Side-chain recognition between a minibinder and Rru_A2770

The target was the UPF0262 protein Rru_A2770 from Rhodospirillum rubrum: MEEGELKDTDHLIDIQLDEVTFVRRRPEVEHERAVAIFDLLEDNHFGIKGFQGPFRLVLSLAENRLLFDIRDGEDKPLRKVILSLRPFRMIVKDYFMICESYFSAIRSMTPAQIEAIDMGRRGLHNEGGAVLKERLAGKVVVDHDTARRLFTLICVLHARG

The starting design was a 63-residue minibinder: SESELIIKLKKMLEYADFESIDELERYVRRARELVEKAEDPEEKREAEELLRQLEEKLRKKKQ

A model of the two together, with the target as the first chain:
Amino acid sequence: MEEGELKDTDHLIDIQLDEVTFVRRRPEVEHERAVAIFDLLEDNHFGIKGFQGPFRLVLSLAENRLLFDIRDGEDKPLRKVILSLRPFRMIVKDYFMICESYFSAIRSMTPAQIEAIDMGRRGLHNEGGAVLKERLAGKVVVDHDTARRLFTLICVLHARG
Amino acid sequence: SESELIIKLKKMLEYADFESIDELERYVRRARELVEKAEDPEEKREAEELLRQLEEKLRKKKQ
């Protein structure tokens, strides 16, 4: 199993979510999208073997497939990576269940209940990030924090949104 | 091609309407840092305009 080594220039300078595949645009979803993109662009490590950074990424979702359309800094296509959403299905489902529980009950929640939901969300982000990094192995090199934040964007892209 | 600095500023502006006052204040602080780092005069002028737009959004949200 070969995982390429990240170079100093290996990072994303831009990330776009393909708006055509995104059915709903609720304010809380747009906020989650904004936070994830902002944090990624502040500090990330993303590379593909055989190419030098920086990179641009367009994420899209179709028919339970996640497409990583990877481009160079001049927006020239370099590589397309297609992943099945099957490994993420339960993690994404649990994520939205936790988010719905939070929004439907936030006014009546105790501090302990809010803390438990936050811990569950962090756990799901870490788990999803680890699965994503494993599925990208051999194709795209990412560190853990980059994978975790990309997983958040995958959740935002989820079709049932 | 656009610089990384300008791309970051444009992304902040794109999402500004969805952010709380606290988050938008964080955007403005970061944008000011980016403007100071801009060395190319044309890049600096564009960054200053984007910063002005962010500051305007913050003022309107505080009203």

The site lay along a target helix, from Glu30 to Glu42, and a neighbouring stretch of loop and strand, from His11 to Ile15. The helix offered nonpolar side chains (Ala34, Val35, Ile37, Phe38 and Leu41) among polar and charged ones. The starting binder laid its first helix across both parts of the site, while its second helix reached target Phe38 and Glu42. All structures and binding outcomes described here were predictions, with no measured affinities behind them.

1. The substitution M12Y changed a methionine in the binder's first helix that rested against target Phe38. The variant was a better predicted binder and became the current lead. Tyr12 kept the Phe38 contact, and binder Lys8 now lay against target Leu41 and hydrogen-bonded to its backbone. An aromatic ring may have made a firmer partner for Phe38 than the flexible methionine.

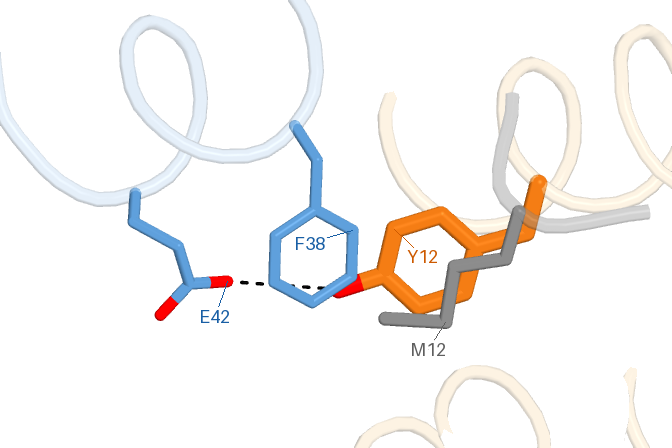
M12Y is shown beside target Phe38 and Glu42, with the old side chain in gray, the new one in orange and target residues in blue. These views use one predicted model apiece and draw its polar contacts as dashes; the text goes by what most predictions agree on, which may be fewer bonds.

2. In the first helix, E4L replaced a glutamate that hydrogen-bonded to target His11 and touched both His11 and Ile13. The change was predicted to weaken binding and was dropped. The binder could no longer be placed reliably on the target. A leucine side chain cannot accept a hydrogen bond, so a polar anchor had probably been lost.

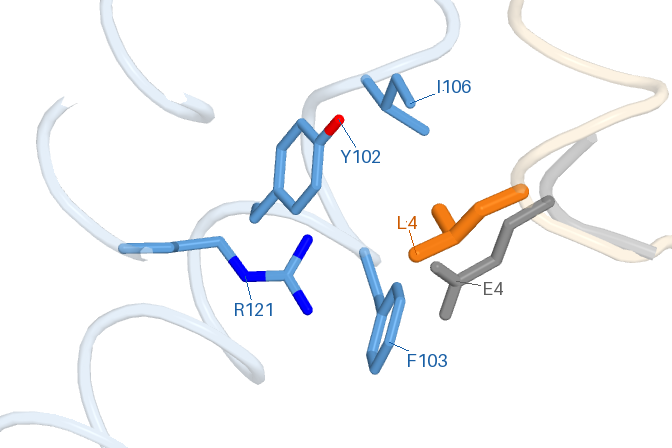
E4L is shown near target Tyr102, Phe103, Ile106 and Arg121, with the old binder laid onto the new pose.

3. This step combined S20D, in the loop after the first helix, with L34K, in the second helix. Neither original residue touched the target consistently. The pair was superior by the score and was carried forward. Asp20 still had no regular partner, and Lys34 only grazed target Glu42. Elsewhere, binder Tyr15 and Phe18 reached target Phe38, and Phe18 also met Ala34. The binder lost the Lys8 hydrogen bond, the contact of Arg26 with target Phe38, and the salt bridge from Arg30 to target Glu42. This mixed exchange did not explain the gain, and neither substitution could be credited alone.

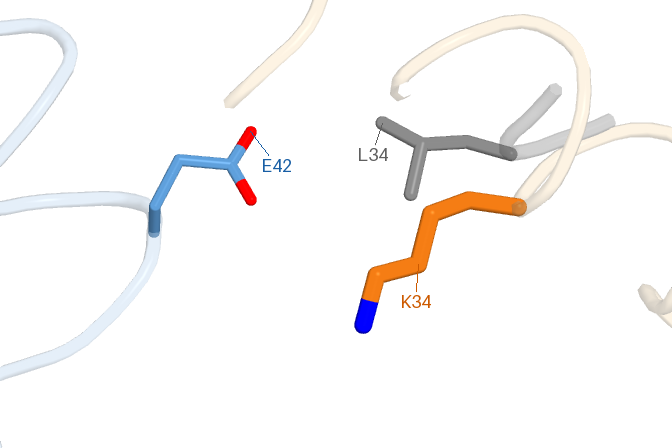
L34K is shown with target Glu42.

4. Two arginines entered the first helix through I7R and K11R. Ile7 had lain against target Ile13 and Asp14, while Lys11 had formed a salt bridge with target Asp14, hydrogen-bonded to the Ile15 backbone and touched Leu41. The result was a far poorer predicted binder, and the current lead stood. No dependable binding geometry emerged. The bulky guanidinium groups may have fitted badly against the target strand, though either substitution could have been responsible.

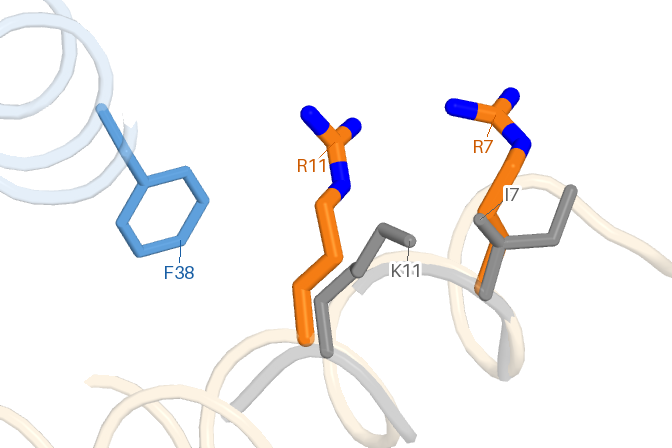
I7R and K11R are shown with target Phe38, the old binder overlaid on the new pose.

5. The pair E4N and E23L altered one glutamate in each of the first two helices. Binder Glu4 had hydrogen-bonded to target His11, and binder Glu23 to target His31. Together the changes were predicted to weaken binding greatly, and neither was kept. The model gave no trustworthy arrangement of the complex. Asparagine is shorter than glutamate and leucine is nonpolar, so both histidine links may have failed at once.

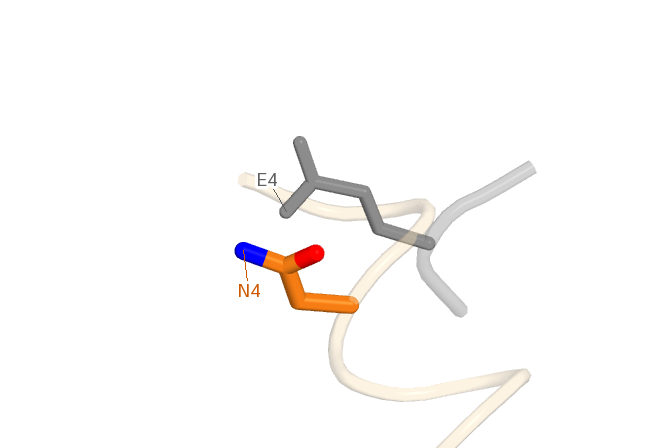
E4N is shown with the old binder laid onto the new pose and no target residue near enough to draw.

6. Here Y12M restored the original methionine, and E19K reversed a charge in the loop. In the current lead, Tyr12 touched target Phe38 and hydrogen-bonded to Glu42, while Glu19 touched target Pro27. The variant was about level by the score and was not adopted. Met12 contacted target Phe38, Leu41 and Glu42, and Lys19 lay against target Phe38 and formed a salt bridge with Asp39. A gain in the loop might have offset the loss of tyrosine, but the step did not separate the two.

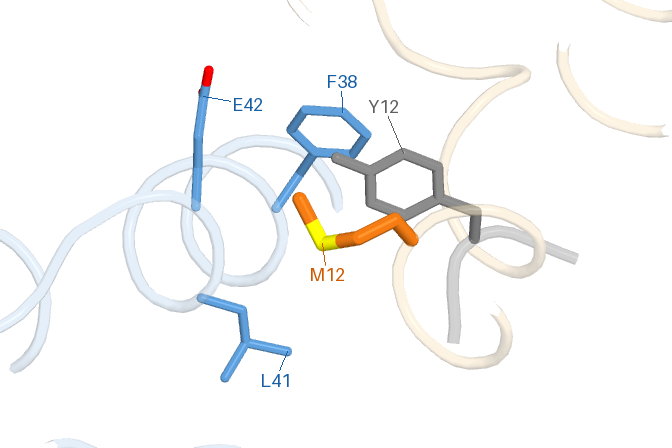
Y12M is shown with target Phe38, Leu41 and Glu42.

7. At the end of the first helix, F18M replaced a ring that contacted target His31, Ala34, Val35 and Phe38. This design was far inferior by the score and was set aside. Its position on the target was uncertain. The broad, rigid ring probably supplied a fit against the target helix that methionine could not match, although both are hydrophobic.

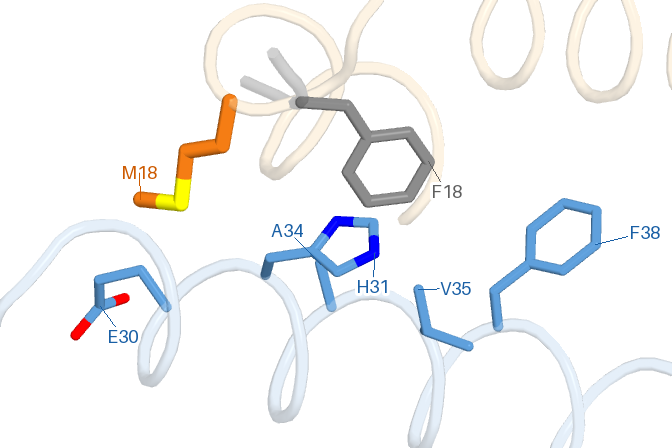
F18M is shown with target Glu30, His31, Ala34, Val35 and Phe38.

8. Applying E4L and F18M together changed both the binder's link to target His11 and its ring against the target helix. The combination made a far poorer predicted binder, leaving the current lead in place. No reliable pose was found. Each substitution had been unfavourable alone, and nothing suggested that one compensated for the other.

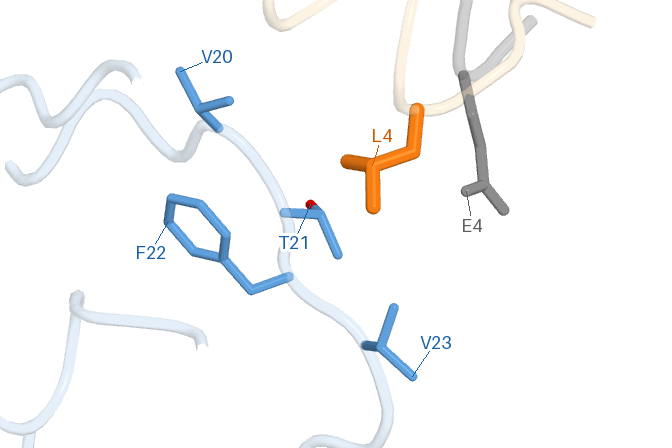
E4L is shown near target Val20, Thr21, Phe22 and Val23, with the old binder superimposed on the new pose.

9. In the second helix, K34N exchanged a lysine that only brushed target Glu42 for a shorter, neutral residue. It was predicted to weaken binding and was not retained. The binder adopted a different pose, with Asn34 against target Pro111 and Ala112. So faint an original contact did not account for the shift, although asparagine's low preference for helices may have contributed.

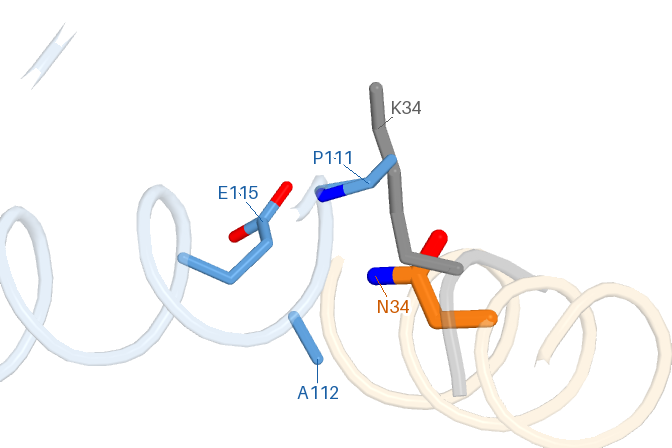
K34N is shown near target Pro111, Ala112 and Glu115, with the old binder laid onto the new pose.

10. This step paired E4N with Y12H in the first helix. Glu4 had engaged target His11 and Ile13, and Tyr12 had engaged target Phe38 and Glu42. By the score the variant was far inferior, and it was discarded. It could not be positioned with confidence. The shorter side chains may have failed to reach their partners, but their separate effects were unknown.

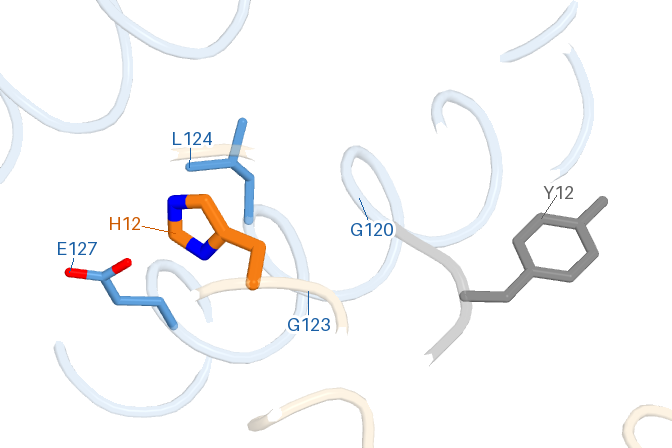
Y12H is shown near target Gly120, Gly123, Leu124 and Glu127, with the old binder overlaid on the new pose.

11. The loop substitution E19M replaced the glutamate that touched target Pro27. It was predicted to strengthen binding greatly, and the variant became the current lead. Met19 settled against target Ala34, Val35 and Phe38, while binder Phe18 left Ala34 and Phe38 and gained target Glu30. Binder Tyr27 reached target Glu42, and binder Arg30 regained its salt bridge there. The likely benefit was that a nonpolar side chain could cover a hydrophobic patch where a carboxylate would have been costly to bury.

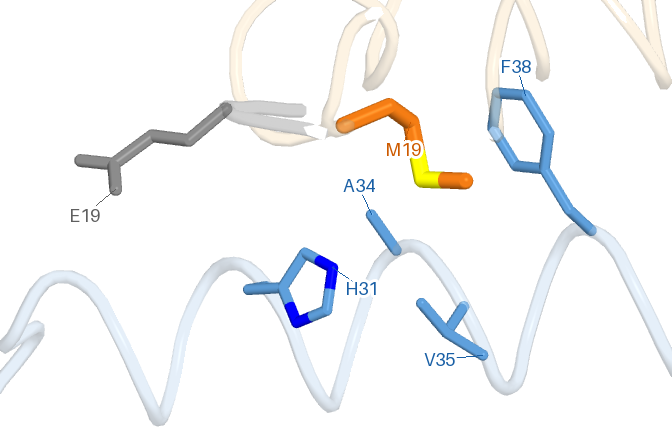
E19M is shown with target His31, Ala34, Val35 and Phe38, the old binder laid onto the new pose.

12. In the second helix, Y27M changed a tyrosine that touched target Phe38 and Glu42 and hydrogen-bonded to Asp39. A better predicted binder resulted, and the substitution was kept. Met27 retained only the Phe38 contact, but binder Arg26 now also met Phe38, Tyr12 reached target Leu41, and Lys8 traded a salt bridge with target Glu42 for a hydrogen bond to the Leu41 backbone. Binder Tyr15 lost touch with Phe38. The slimmer side chain may have let its neighbours fit more closely, outweighing the lost polar contacts.

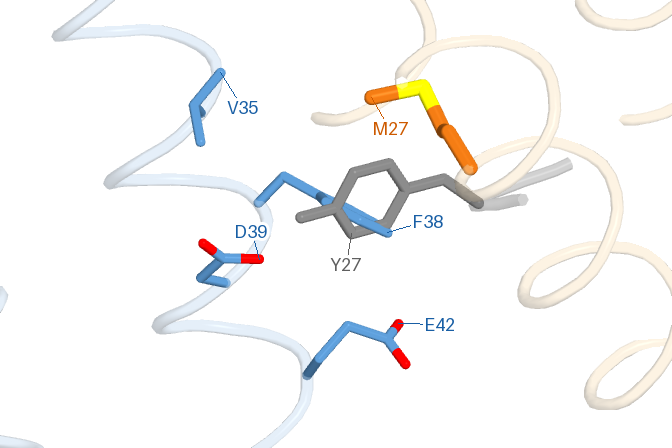
Y27M is shown with target Val35, Phe38, Asp39 and Glu42.

13. The substitutions Y15I and E23D shortened side chains in the first and second helices. Tyr15 had hydrogen-bonded to target Arg33 and touched Arg33, Ala34 and Ile37, while Glu23 had hydrogen-bonded to target His31. The pair was slightly superior by the score and entered the current lead. Ile15 gave up Arg33 and contacted target Ala34, Ile37 and Phe38. Asp23 preserved the His31 bond and touched target Val35, and binder Lys11 reached target Ile37. Closer nonpolar packing was a plausible cause, though the small gain could not be assigned to either change.

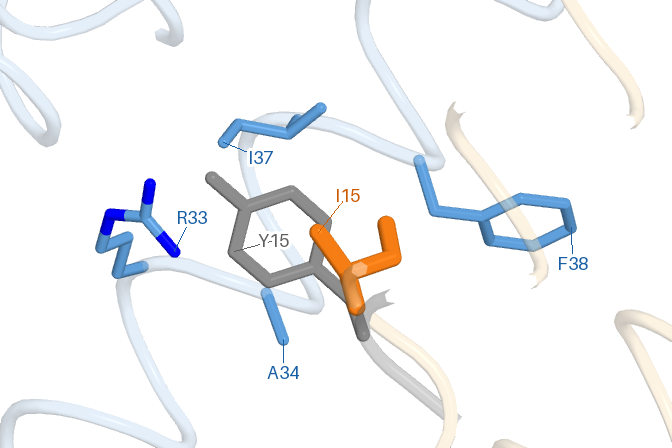
Y15I is shown with target Arg33, Ala34, Ile37 and Phe38.

14. Both R26K and K34D fell in the second helix. Arg26 had touched target Phe38 and formed a salt bridge with Asp39, and Lys34 by now formed one with target Glu42. Predicted binding was essentially unchanged, so the current lead remained. Lys26 kept the Phe38 contact without the bridge, and Asp34 placed a like charge near Glu42. These ion pairs may have been worth little, or shifts elsewhere, such as a hydrogen bond from binder Ser1 to target Glu74, may have compensated.

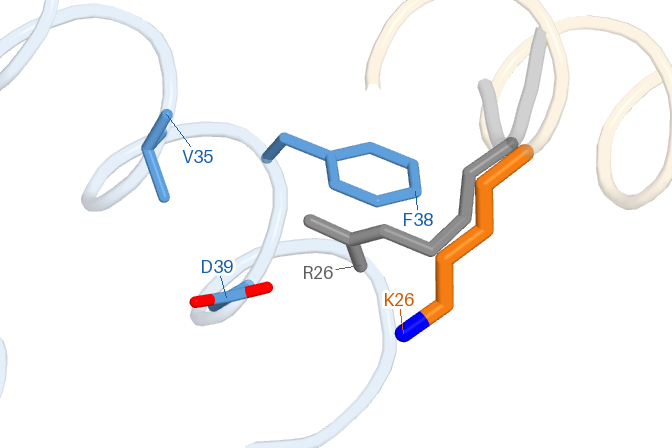
R26K is shown with target Val35, Phe38 and Asp39.

15. In the loop, M19L replaced the methionine lying against target Ala34, Val35 and Phe38. The variant was a comparable predicted binder and was not taken forward. Leu19 touched Ala34 and Val35 but missed Phe38, which suggested that nonpolar cover of the first two mattered more than the exact side chain.

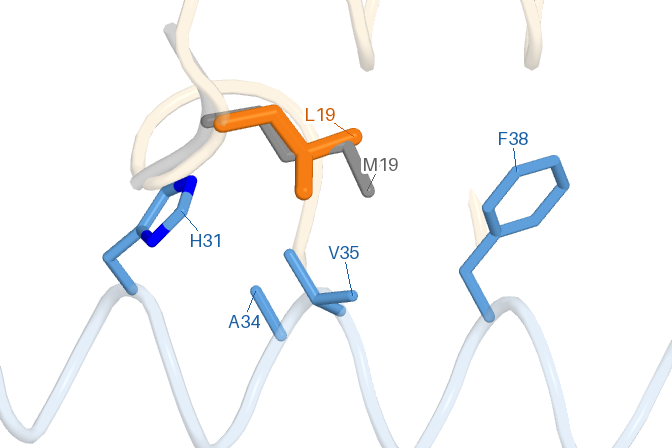
M19L is shown with target His31, Ala34, Val35 and Phe38.

The best design overall came from step 13 and carried M12Y, Y15I, E19M, S20D, E23D, Y27M and L34K. It was a far better predicted binder than the starting design, and its interface was modelled with confidence.

Its sequence was: SESELIIKLKKYLEIADFMDIDDLERMVRRAREKVEKAEDPEEKREAEELLRQLEEKLRKKKQ

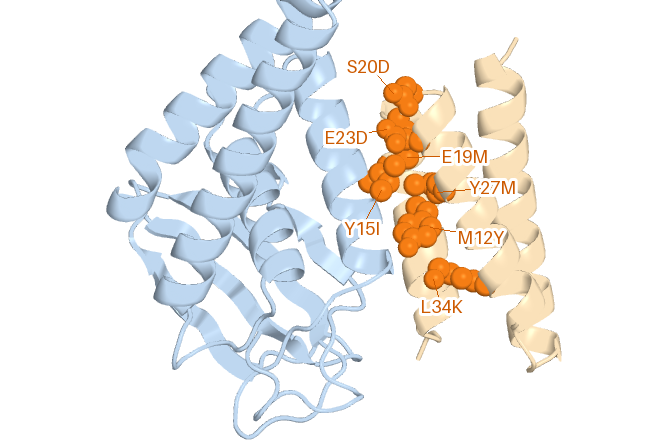
The whole final complex is shown with the target in pale blue, the binder in pale orange and the side chains that differ from the start as orange spheres.

The predictions favoured a binder that covered target Ala34, Val35, Ile37, Phe38 and Leu41 with largely nonpolar side chains. Binder position 19 gave the clearest gain, with methionine or leucine serving about equally. Tyrosine was preferred to methionine at 12, phenylalanine to methionine at 18, and methionine to tyrosine at 27, while isoleucine was accommodated at 15. Around this core, the favoured designs kept Glu4 at target His11, Ile7 and Lys11 along target Ile13 to Ile15, and an acidic residue at 23 facing target His31.

The changes to avoid, by these predictions, were leucine at binder position 4, methionine at 18 and asparagine at 34. Arginines at 7 and 11 were also disfavoured, as was asparagine at 4 with either leucine at 23 or histidine at 12, though these were tested only as pairs. The salt bridges from binder positions 26 and 34 appeared dispensable.